# Mutating a minibinder against Acorus POB1

The target is BTB/POZ domain-containing protein POB1 from Acorus.

Target sequence: MRAYKSKPVKVIDIQLPKPYCIVYFALENEECASLFPEGSIYSELFYLGGNAFYFRVDCKNFMEAFPHYCNIYLCLELEDAFDPIGVECDYAMRGRAEGRFVKERRVIIPFCSSSGGRIGSHGLYGFEWSSFIEENSTYFVDGMLQLKVELTLNTLQL

Starting binder: NDYQLALLPFMTLSQIEEFAKSVPPNESHILLNIVPFLADMANDLKEEIAKSKDEKKRKELEEYLKEVEGVLFDAGTLFVAAARKEEAEFLQ

Here is the predicted structure of the unmutated complex.
């Protein structure tokens, strides 16, 4: 016979979902072409968990000896001081041959500020300009560069 | 990997160079984040050099800028190679 009794408990299960969104972003071929040799286009702001995000697309060559690239960044609209946040980012681009979103990548983006610098943007894709903007570029479907980006907001833990 | 990117602001230049060399060729997006970080570092140094009035400090900054630009060139070369490999696979 058991020498003791266990006391019953009542469990209240409270689940708080992480903030999550799916963002579709598109640029026309002509909009992209206007960026060469050194220009930028910004998306409108979108919000997740009280944080404002945007995309930046630019053209640059980083150094004179390098070819120009079309670079796509996910950016956090920054204040002077902000709490670090981690963003899980699953993203893909629409492929011309496939007709669907392909080239899937998943990253964890640490947005933070410190005395050593700030991480307020994260590069998603970089396309060499010569192949990116050519007449029959596979990066454009129906004249559009198209991204699907799934974001999940987490508290950054270092 | 993604956790190492969070450490970029705390890394020495030598650590950044080793990090860039350690990036697998199928993860060009990591290099796409290292390269602009180094470019920003170089630009910040150029601005500091331009307003420096102490010749000794200015020369020390210029020497460091040369080192940063060397690492930036190496990381950029790795990025271009990785990006071209990925593009070839995408176009197939």
């Amino acid at each position: 016979m058991r020498a003791y009794k266990s006391k019953p408990v009542k469990v209240i299960d409270i689940q708080l979902p992480k903030p999550y969104c799916i963002v579709y972003f598109a640029l026309e071929n002509e909009e992209c072409a206007s960026l060469f040799p050194e220009g930028s286009i910004y998306s409108e702001l979108f919000y997740l968990g009280g944080n404002a995000f945007y995309f930046r697309v630019d053209c640059k060559n980083f150094m004179e000896a390098f070819p120009h690239y079309c670079n796509i960044y996910l950016c956090l609209e920054l204040e002077d001081a902000f709490d670090p946040i981690g963003v899980e980012c699953d993203y893909a681009m629409r492929g011309r041959a496939e007709g669907r979103f392909v080239k899937e990548r998943r990253v964890i983006i640490p947005f933070c500020s410190s005395s050593g610098g700030r991480i307020g943007s994260h590069g998603l894709y970089g396309f060499e300009w010569s192949s990116f903007i050519e007449e029959n570029s596979t990066y454009f479907v129906d004249g559009m560069l198209q991204l699907k980006v799934e974001l999940t907001l987490n508290t950054l833990q270092l | 990997n993604d956790y190492q990117l969070a450490l970029l602001p705390f890394m020495t230049l030598s650590q950044i160079e080793e990090f860039a060399k350690s990036v697998p060729p199928n993860e060009s997006h990591i290099l796409l984040n290292i390269v602009p970080f180094l470019a920003d570092m170089a630009n910040d140094l150029k601005e500091e050099i331009a307003k420096s009035k102490d010749e000794k400090k200015r020369k020390e900054l210029e020497e460091y800028l040369k080192e940063v630009e060397g690492v930036l060139f190496d990381a950029g070369t790795l990025f271009v190679a990785a990006a071209r490999k990925e593009e070839a696979e995408f176009l197939q």

Every structure and binding outcome here is a computed prediction, with no measurement behind it.

## A6V, F73L and V80K

Binder A6 rests on target P110, F73 on target M63 and F66, and V80 on target P67 and Y69. Do A6V, F73L and V80K hurt binding?

Result: Yes, predicted binding falls below that of the parent, the best design so far.

V6 adds target C112 and L73 keeps its partners, but binder K80 and A83 both lose target Y69. Poorer coverage of that ring may be the cost.

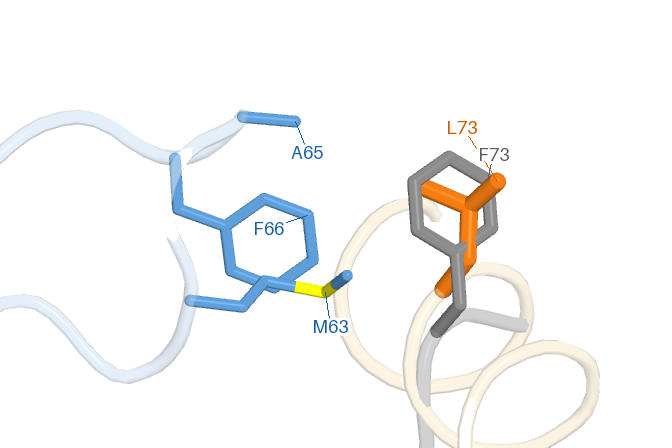
F73L beside target M63 and F66, with the old side chain gray, the new one orange and target residues blue. Each close-up shows one of several predicted models, with close polar atoms joined by dashes; the text counts only contacts that most of the models share.

## N33Y and L91Q

Binder N33 touches target H122 and hydrogen-bonds to the G123 backbone, while L91 meets target T138. Do N33Y and L91Q improve the fit?

Result: No, modelled binding is about the same.

Y33 gives up the hydrogen bond but reaches target P110 and I119, which may compensate. Q91 hydrogen-bonds to target T138.

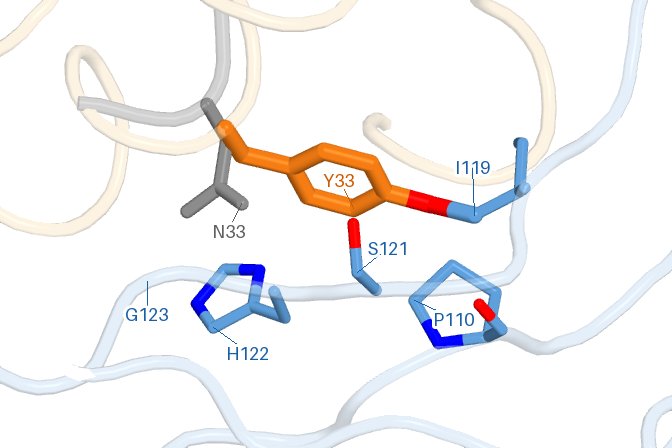
N33Y near target P110, I119 and H122.

## S28A and L32M

Binder S28 hydrogen-bonds to target R105, and L32 lies against target N71, G123 and Y125. Does the S28A/L32M mutant exceed, match or fall short of the parent?

Result: It matches the parent's predicted binding.

A28 loses the hydrogen bond, which seems dispensable. Flexible, nonpolar M32 keeps leucine's partners and adds target G126.

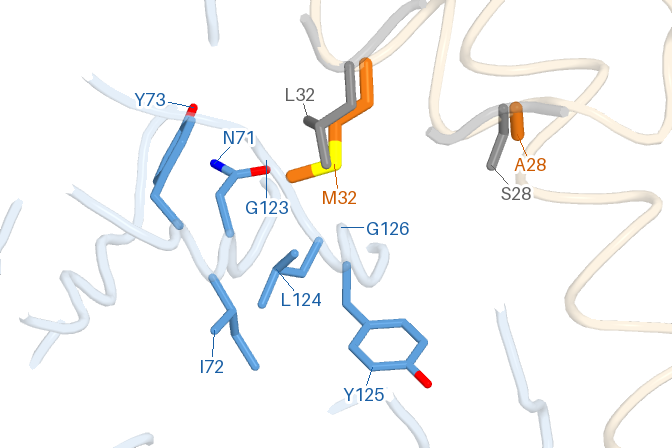
L32M and S28A, with target N71 and G123 to G126.

## L5N, N33E and F79T

Binder L5 grazes target I119 and H122, N33 bonds to the target G123 backbone, and F79 leans on target Y69. Should we expect L5N, N33E and F79T to help?

Result: No, expect a steep decline.

The mutant has no reliable modelled placement, so its contacts cannot be read. Replacing two hydrophobic side chains with polar ones may contribute.

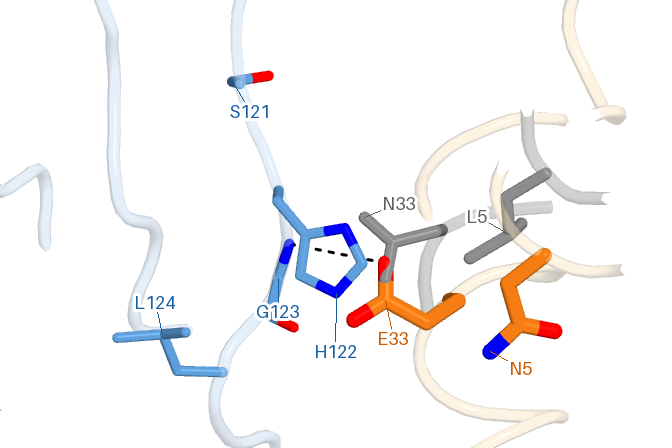
N33E and L5N near target S121 to L124.

## L5G, L32Y and F73Q

Binder L5 sits at the interface's edge, L32 against target N71, G123 and Y125, and F73 against target M63 and F66. Where do L5G, L32Y and F73Q land relative to the parent?

Result: Far below it in predicted binding.

G5 makes no lasting contact, Y32 trades target N71 for L124 and G126, and Q73 keeps its neighbours. Glycine may loosen the first helix, and glutamine offers less nonpolar surface.

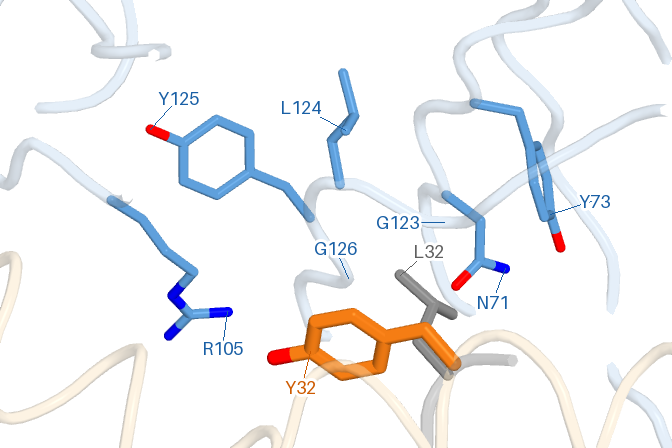
L32Y beside target N71 and G123 to G126.

## F79N, E86Q and F90Y

Binder F79 contacts target Y69, E86 forms a salt bridge with target R105, and F90 covers target V102, K103 and Y139. Do F79N, E86Q and F90Y compromise binding?

Result: Yes, modelled binding weakens.

N79 only brushes target Y69, Q86 reduces the salt bridge to a hydrogen bond, and Y90 keeps just target K103. Any of these could be responsible.

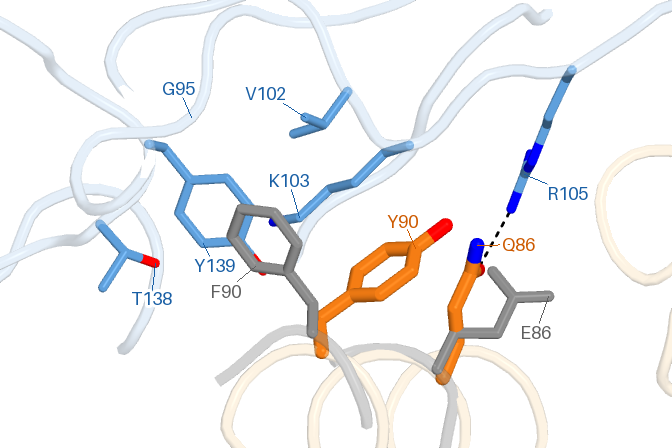
F90Y and E86Q near target V102, K103 and R105.

## S28P, L32I and E86I

Binder S28 and E86 both engage target R105, and L32 touches target N71, G123 and Y125. Do S28P, L32I and E86I hurt?

Result: Yes, predicted binding drops.

P28 and I86 scarcely reach target R105, and I32 loses target N71. Since the S28 bond was lost harmlessly before, the missing salt bridge is a likelier cause, though proline may also strain the helix.

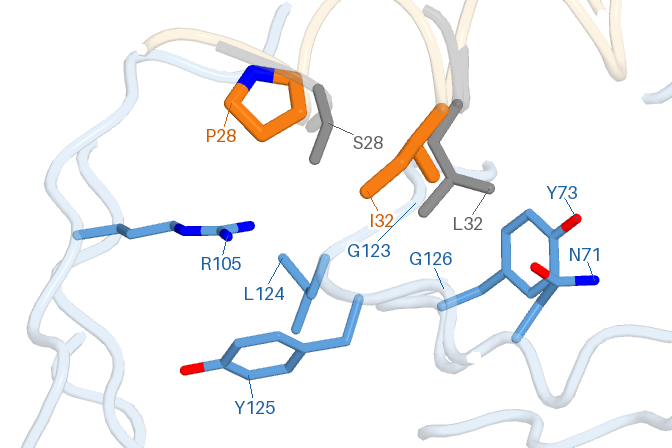
L32I and S28P, with target N71, R105 and Y125.

## A6L, F73D and E87Q

Binder A6 meets target P110, and F73 meets target M63 and F66. Binder E87 hydrogen-bonds to target S131, close to the like charge of E128. Do A6L, F73D and E87Q make a better match?

Result: No, computed binding worsens.

L6 adds target C112, I119 and L158, and Q87 adds target Y139. But D73 loses target F66, and its charge beside a nonpolar patch may outweigh those gains.

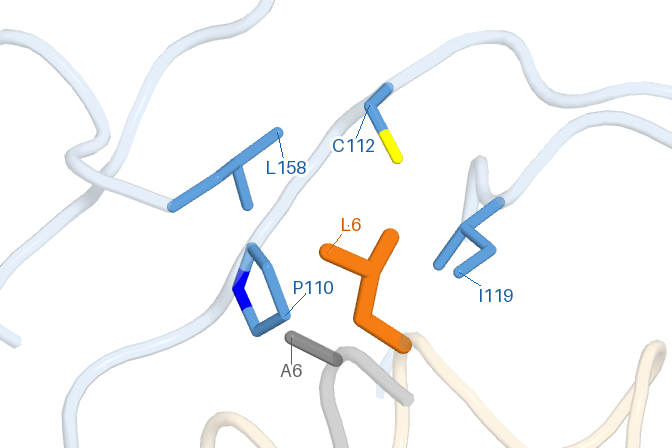
A6L among target P110, C112, I119 and L158.

## F73Y and A83N

Binder F73 lies on target M63 and F66, and A83 on target Y69. Does F73Y/A83N beat, equal or trail the parent?

Result: It beats the parent in predicted binding and becomes the new parent.

Binder Y73 preserves the aromatic packing. N83 keeps target Y69 and hydrogen-bonds to the G126 backbone, while binder E87 now bonds to target Y139. These polar links may explain the gain, though neither mutation is tested alone.

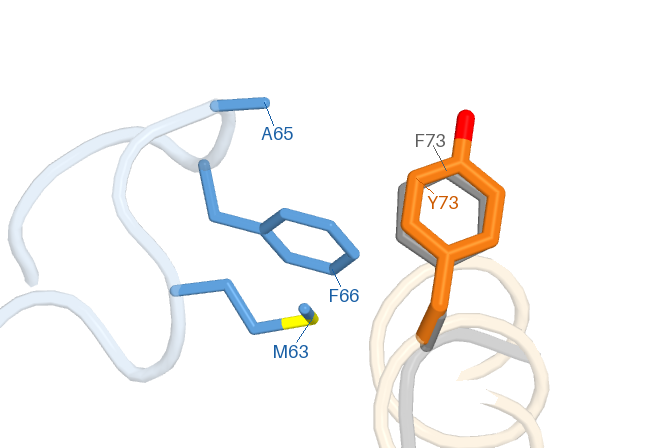
F73Y beside target M63, A65 and F66.

## V35I and R84K

Binder V35 touches target F62, and R84 pairs with target E128. Should V35I and R84K improve things?

Result: No, a decline is expected.

I35 still meets target F62, though binder P36 no longer does. K84 loses the salt bridge despite keeping its charge, perhaps because lysine lacks arginine's reach and broad bonding group.

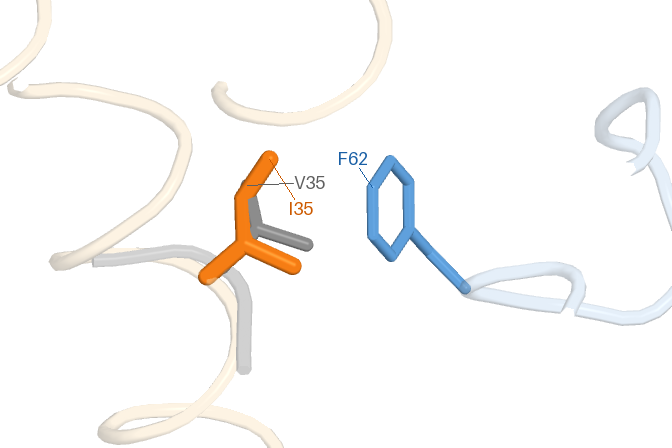
V35I next to target F62.

## F79V and F90D

Binder F79 rests on target Y69, and F90 on target V102 and K103. Where does F79V/F90D land?

Result: Far below the parent in modelled binding.

V79 still touches target Y69. D90 forms a salt bridge with target K103 but leaves V102. One new charge pair apparently cannot replace two large rings.

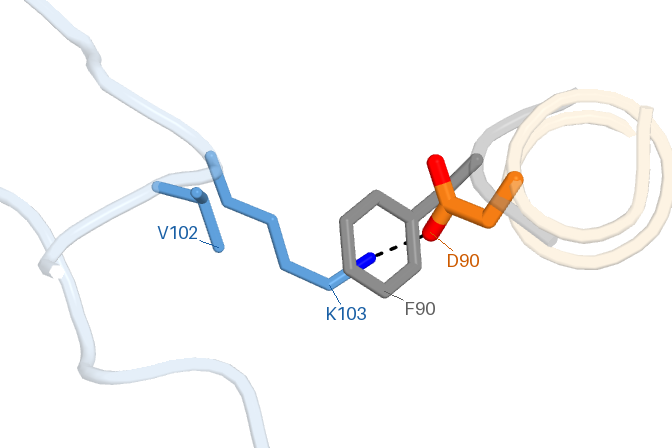
F90D near target V102 and K103.

## L5W, N33H and N83I

Binder L5 skims target P110, I119 and H122. Binder N33 and N83 bond to the target backbone at G123 and G126, respectively. Do L5W, N33H and N83I compromise binding?

Result: Yes, severely, according to the prediction.

H33 keeps its bond, but I83 loses both its bond and target Y69. W5 meets target I119 while binder D2 and A6 lose their contacts, suggesting that the bulky ring shifts the first helix.

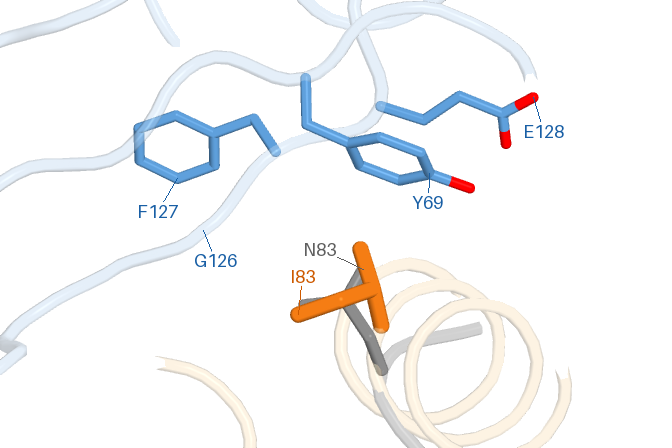
N83I with target Y69, G126, F127 and E128.

## N33T, Y73F and E87P

Binder N33 engages target H122 and G123, Y73 covers target M63 and F66, and E87 bonds with target K103 and Y139. Do N33T, Y73F and E87P hurt?

Result: Yes, predicted binding falls sharply.

T33 and F73 keep their partners, but P87 holds none, and binder N83 loses its backbone bond. Proline probably distorts the fourth helix.

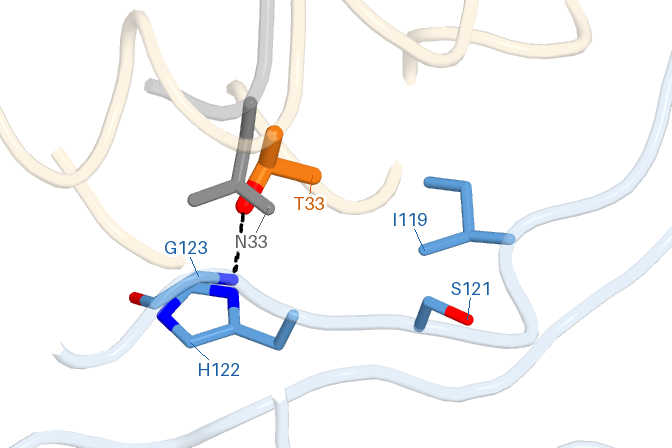
N33T near target H122 and G123.

## D2M and E87Y

Binder D2 touches target V107 and bonds to the I108 backbone. Binder E87 links to target K103 and Y139. Do D2M and E87Y improve the fit?

Result: No, modelled binding is essentially unchanged.

M2 keeps only target V107. Y87 lies against target S131 and Y139 and hydrogen-bonds to E134, so position 87 seems not to need a charge.

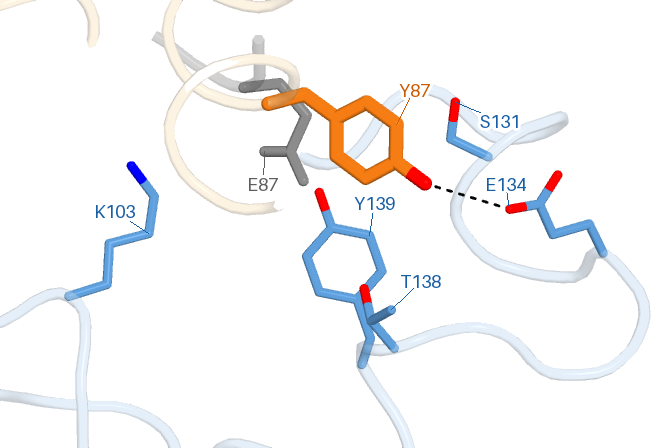
E87Y among target K103, S131, E134 and Y139.

## E69N, E86Q and F90L

Binder E69 grazes target M63, E86 pairs with target R105, and F90 covers target V102 and K103. Does E69N/E86Q/F90L exceed, match or fall short of the parent?

Result: It falls short in predicted binding.

N69 remains peripheral, Q86 hardly reaches target R105, and L90 loses target V102. The salt bridge and the ring are again the likely losses.

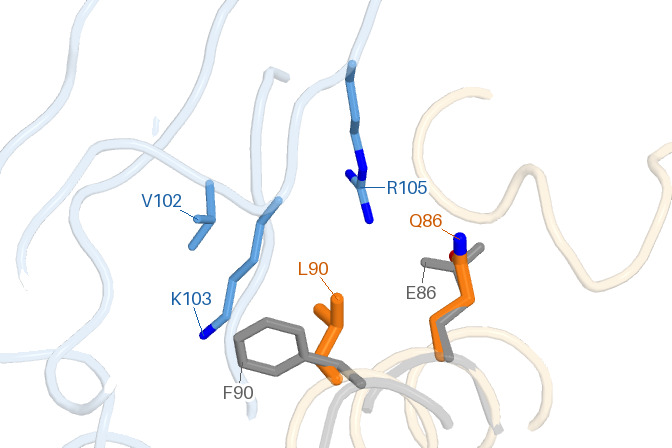
F90L and E86Q near target V102, K103 and R105.

## L32Y and L72I

Binder L32 sits against target N71, G123, Y125 and G126, and L72 against target M63. Should we expect gains from L32Y and L72I?

Result: No, expect weaker binding.

Both keep their partners, and Y32 adds a hydrogen bond to target N71, so these contacts don't explain the decline. Crowding is possible, since binder N83 slips off target Y69.

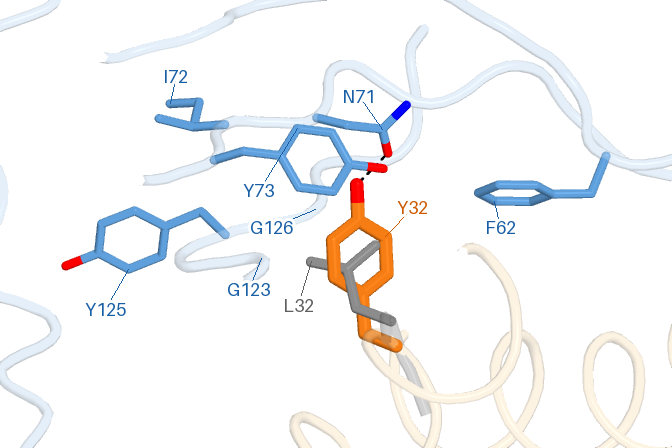
L32Y with target F62, N71, G123 and Y125.

## P36Q, A39S and K85Q

Binder P36 touches target F62, while A39 and K85 have no stable contacts. Where do P36Q, A39S and K85Q land?

Result: Above the parent in predicted binding, and this mutant replaces it.

Q36 keeps target F62 and hydrogen-bonds to the target's K60 and Y73. S39 joins it against target F62, while Q85 stays clear. The new bonds, and removing a helical proline, plausibly help, but the three mutations share the credit.

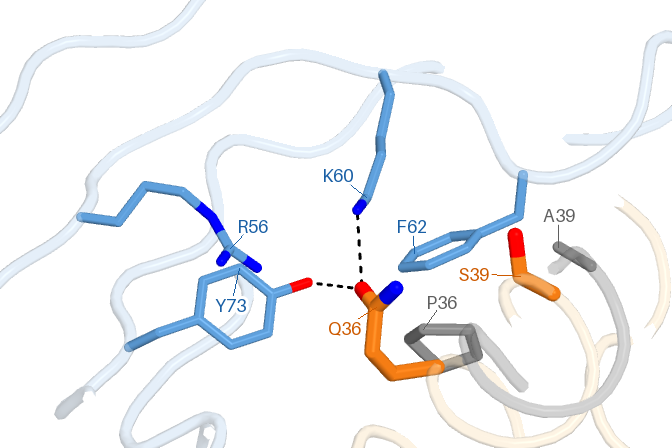
P36Q and A39S beside target R56, K60, F62 and Y73.

## A6Q and L91M

Binder A6 rests on target P110, and L91 on target T138. Do A6Q and L91M compromise binding?

Result: No, predicted binding is intact, though no better, so the parent stays.

Q6 adds target L158 and M91 keeps target T138. Both positions seem tolerant.

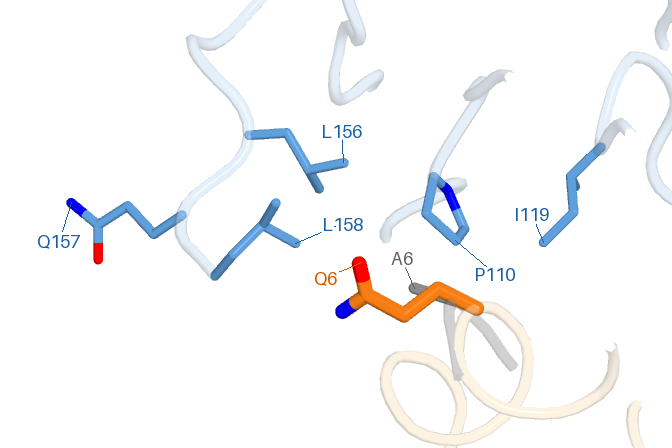
A6Q near target P110, I119 and L158.

## What POB1 wants from a binder

The best design carries P36Q, A39S, F73Y, A83N and K85Q. It has a confidently modelled interface and far better predicted binding than the start.

Final binder: NDYQLALLPFMTLSQIEEFAKSVPPNESHILLNIVQFLSDMANDLKEEIAKSKDEKKRKELEEYLKEVEGVLYDAGTLFVAANRQEEAEFLQ

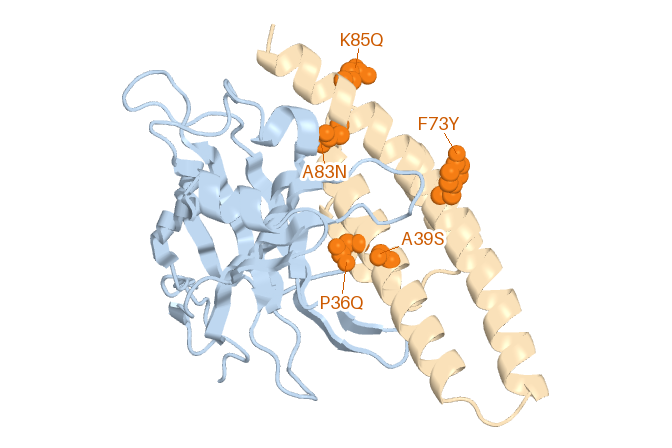
The final complex, with the target pale blue, the binder pale orange and changed side chains as orange spheres.

Because mutations come in groups, each position's preference is an inference. The predictions favor aromatic rings at binder 73, 79 and 90, facing target M63/F66, Y69 and V102/K103, respectively. Binder 32 suits leucine or methionine against target G123 and Y125.

Around that packing, they favor specific polar partners: binder Q36 for target K60 and Y73, with S39 beside target F62, and binder N83 for the target G126 backbone. Binder R84 and E86 supply salt bridges to target E128 and R105. Positions 2, 6, 28, 87 and 91 allow some variation.

The predictions argue against proline at binder 87, acidic residues at 73 or 90, tyrosine at 32, and replacing L5 or F79. Extra contacts alone do not reliably improve modelled binding.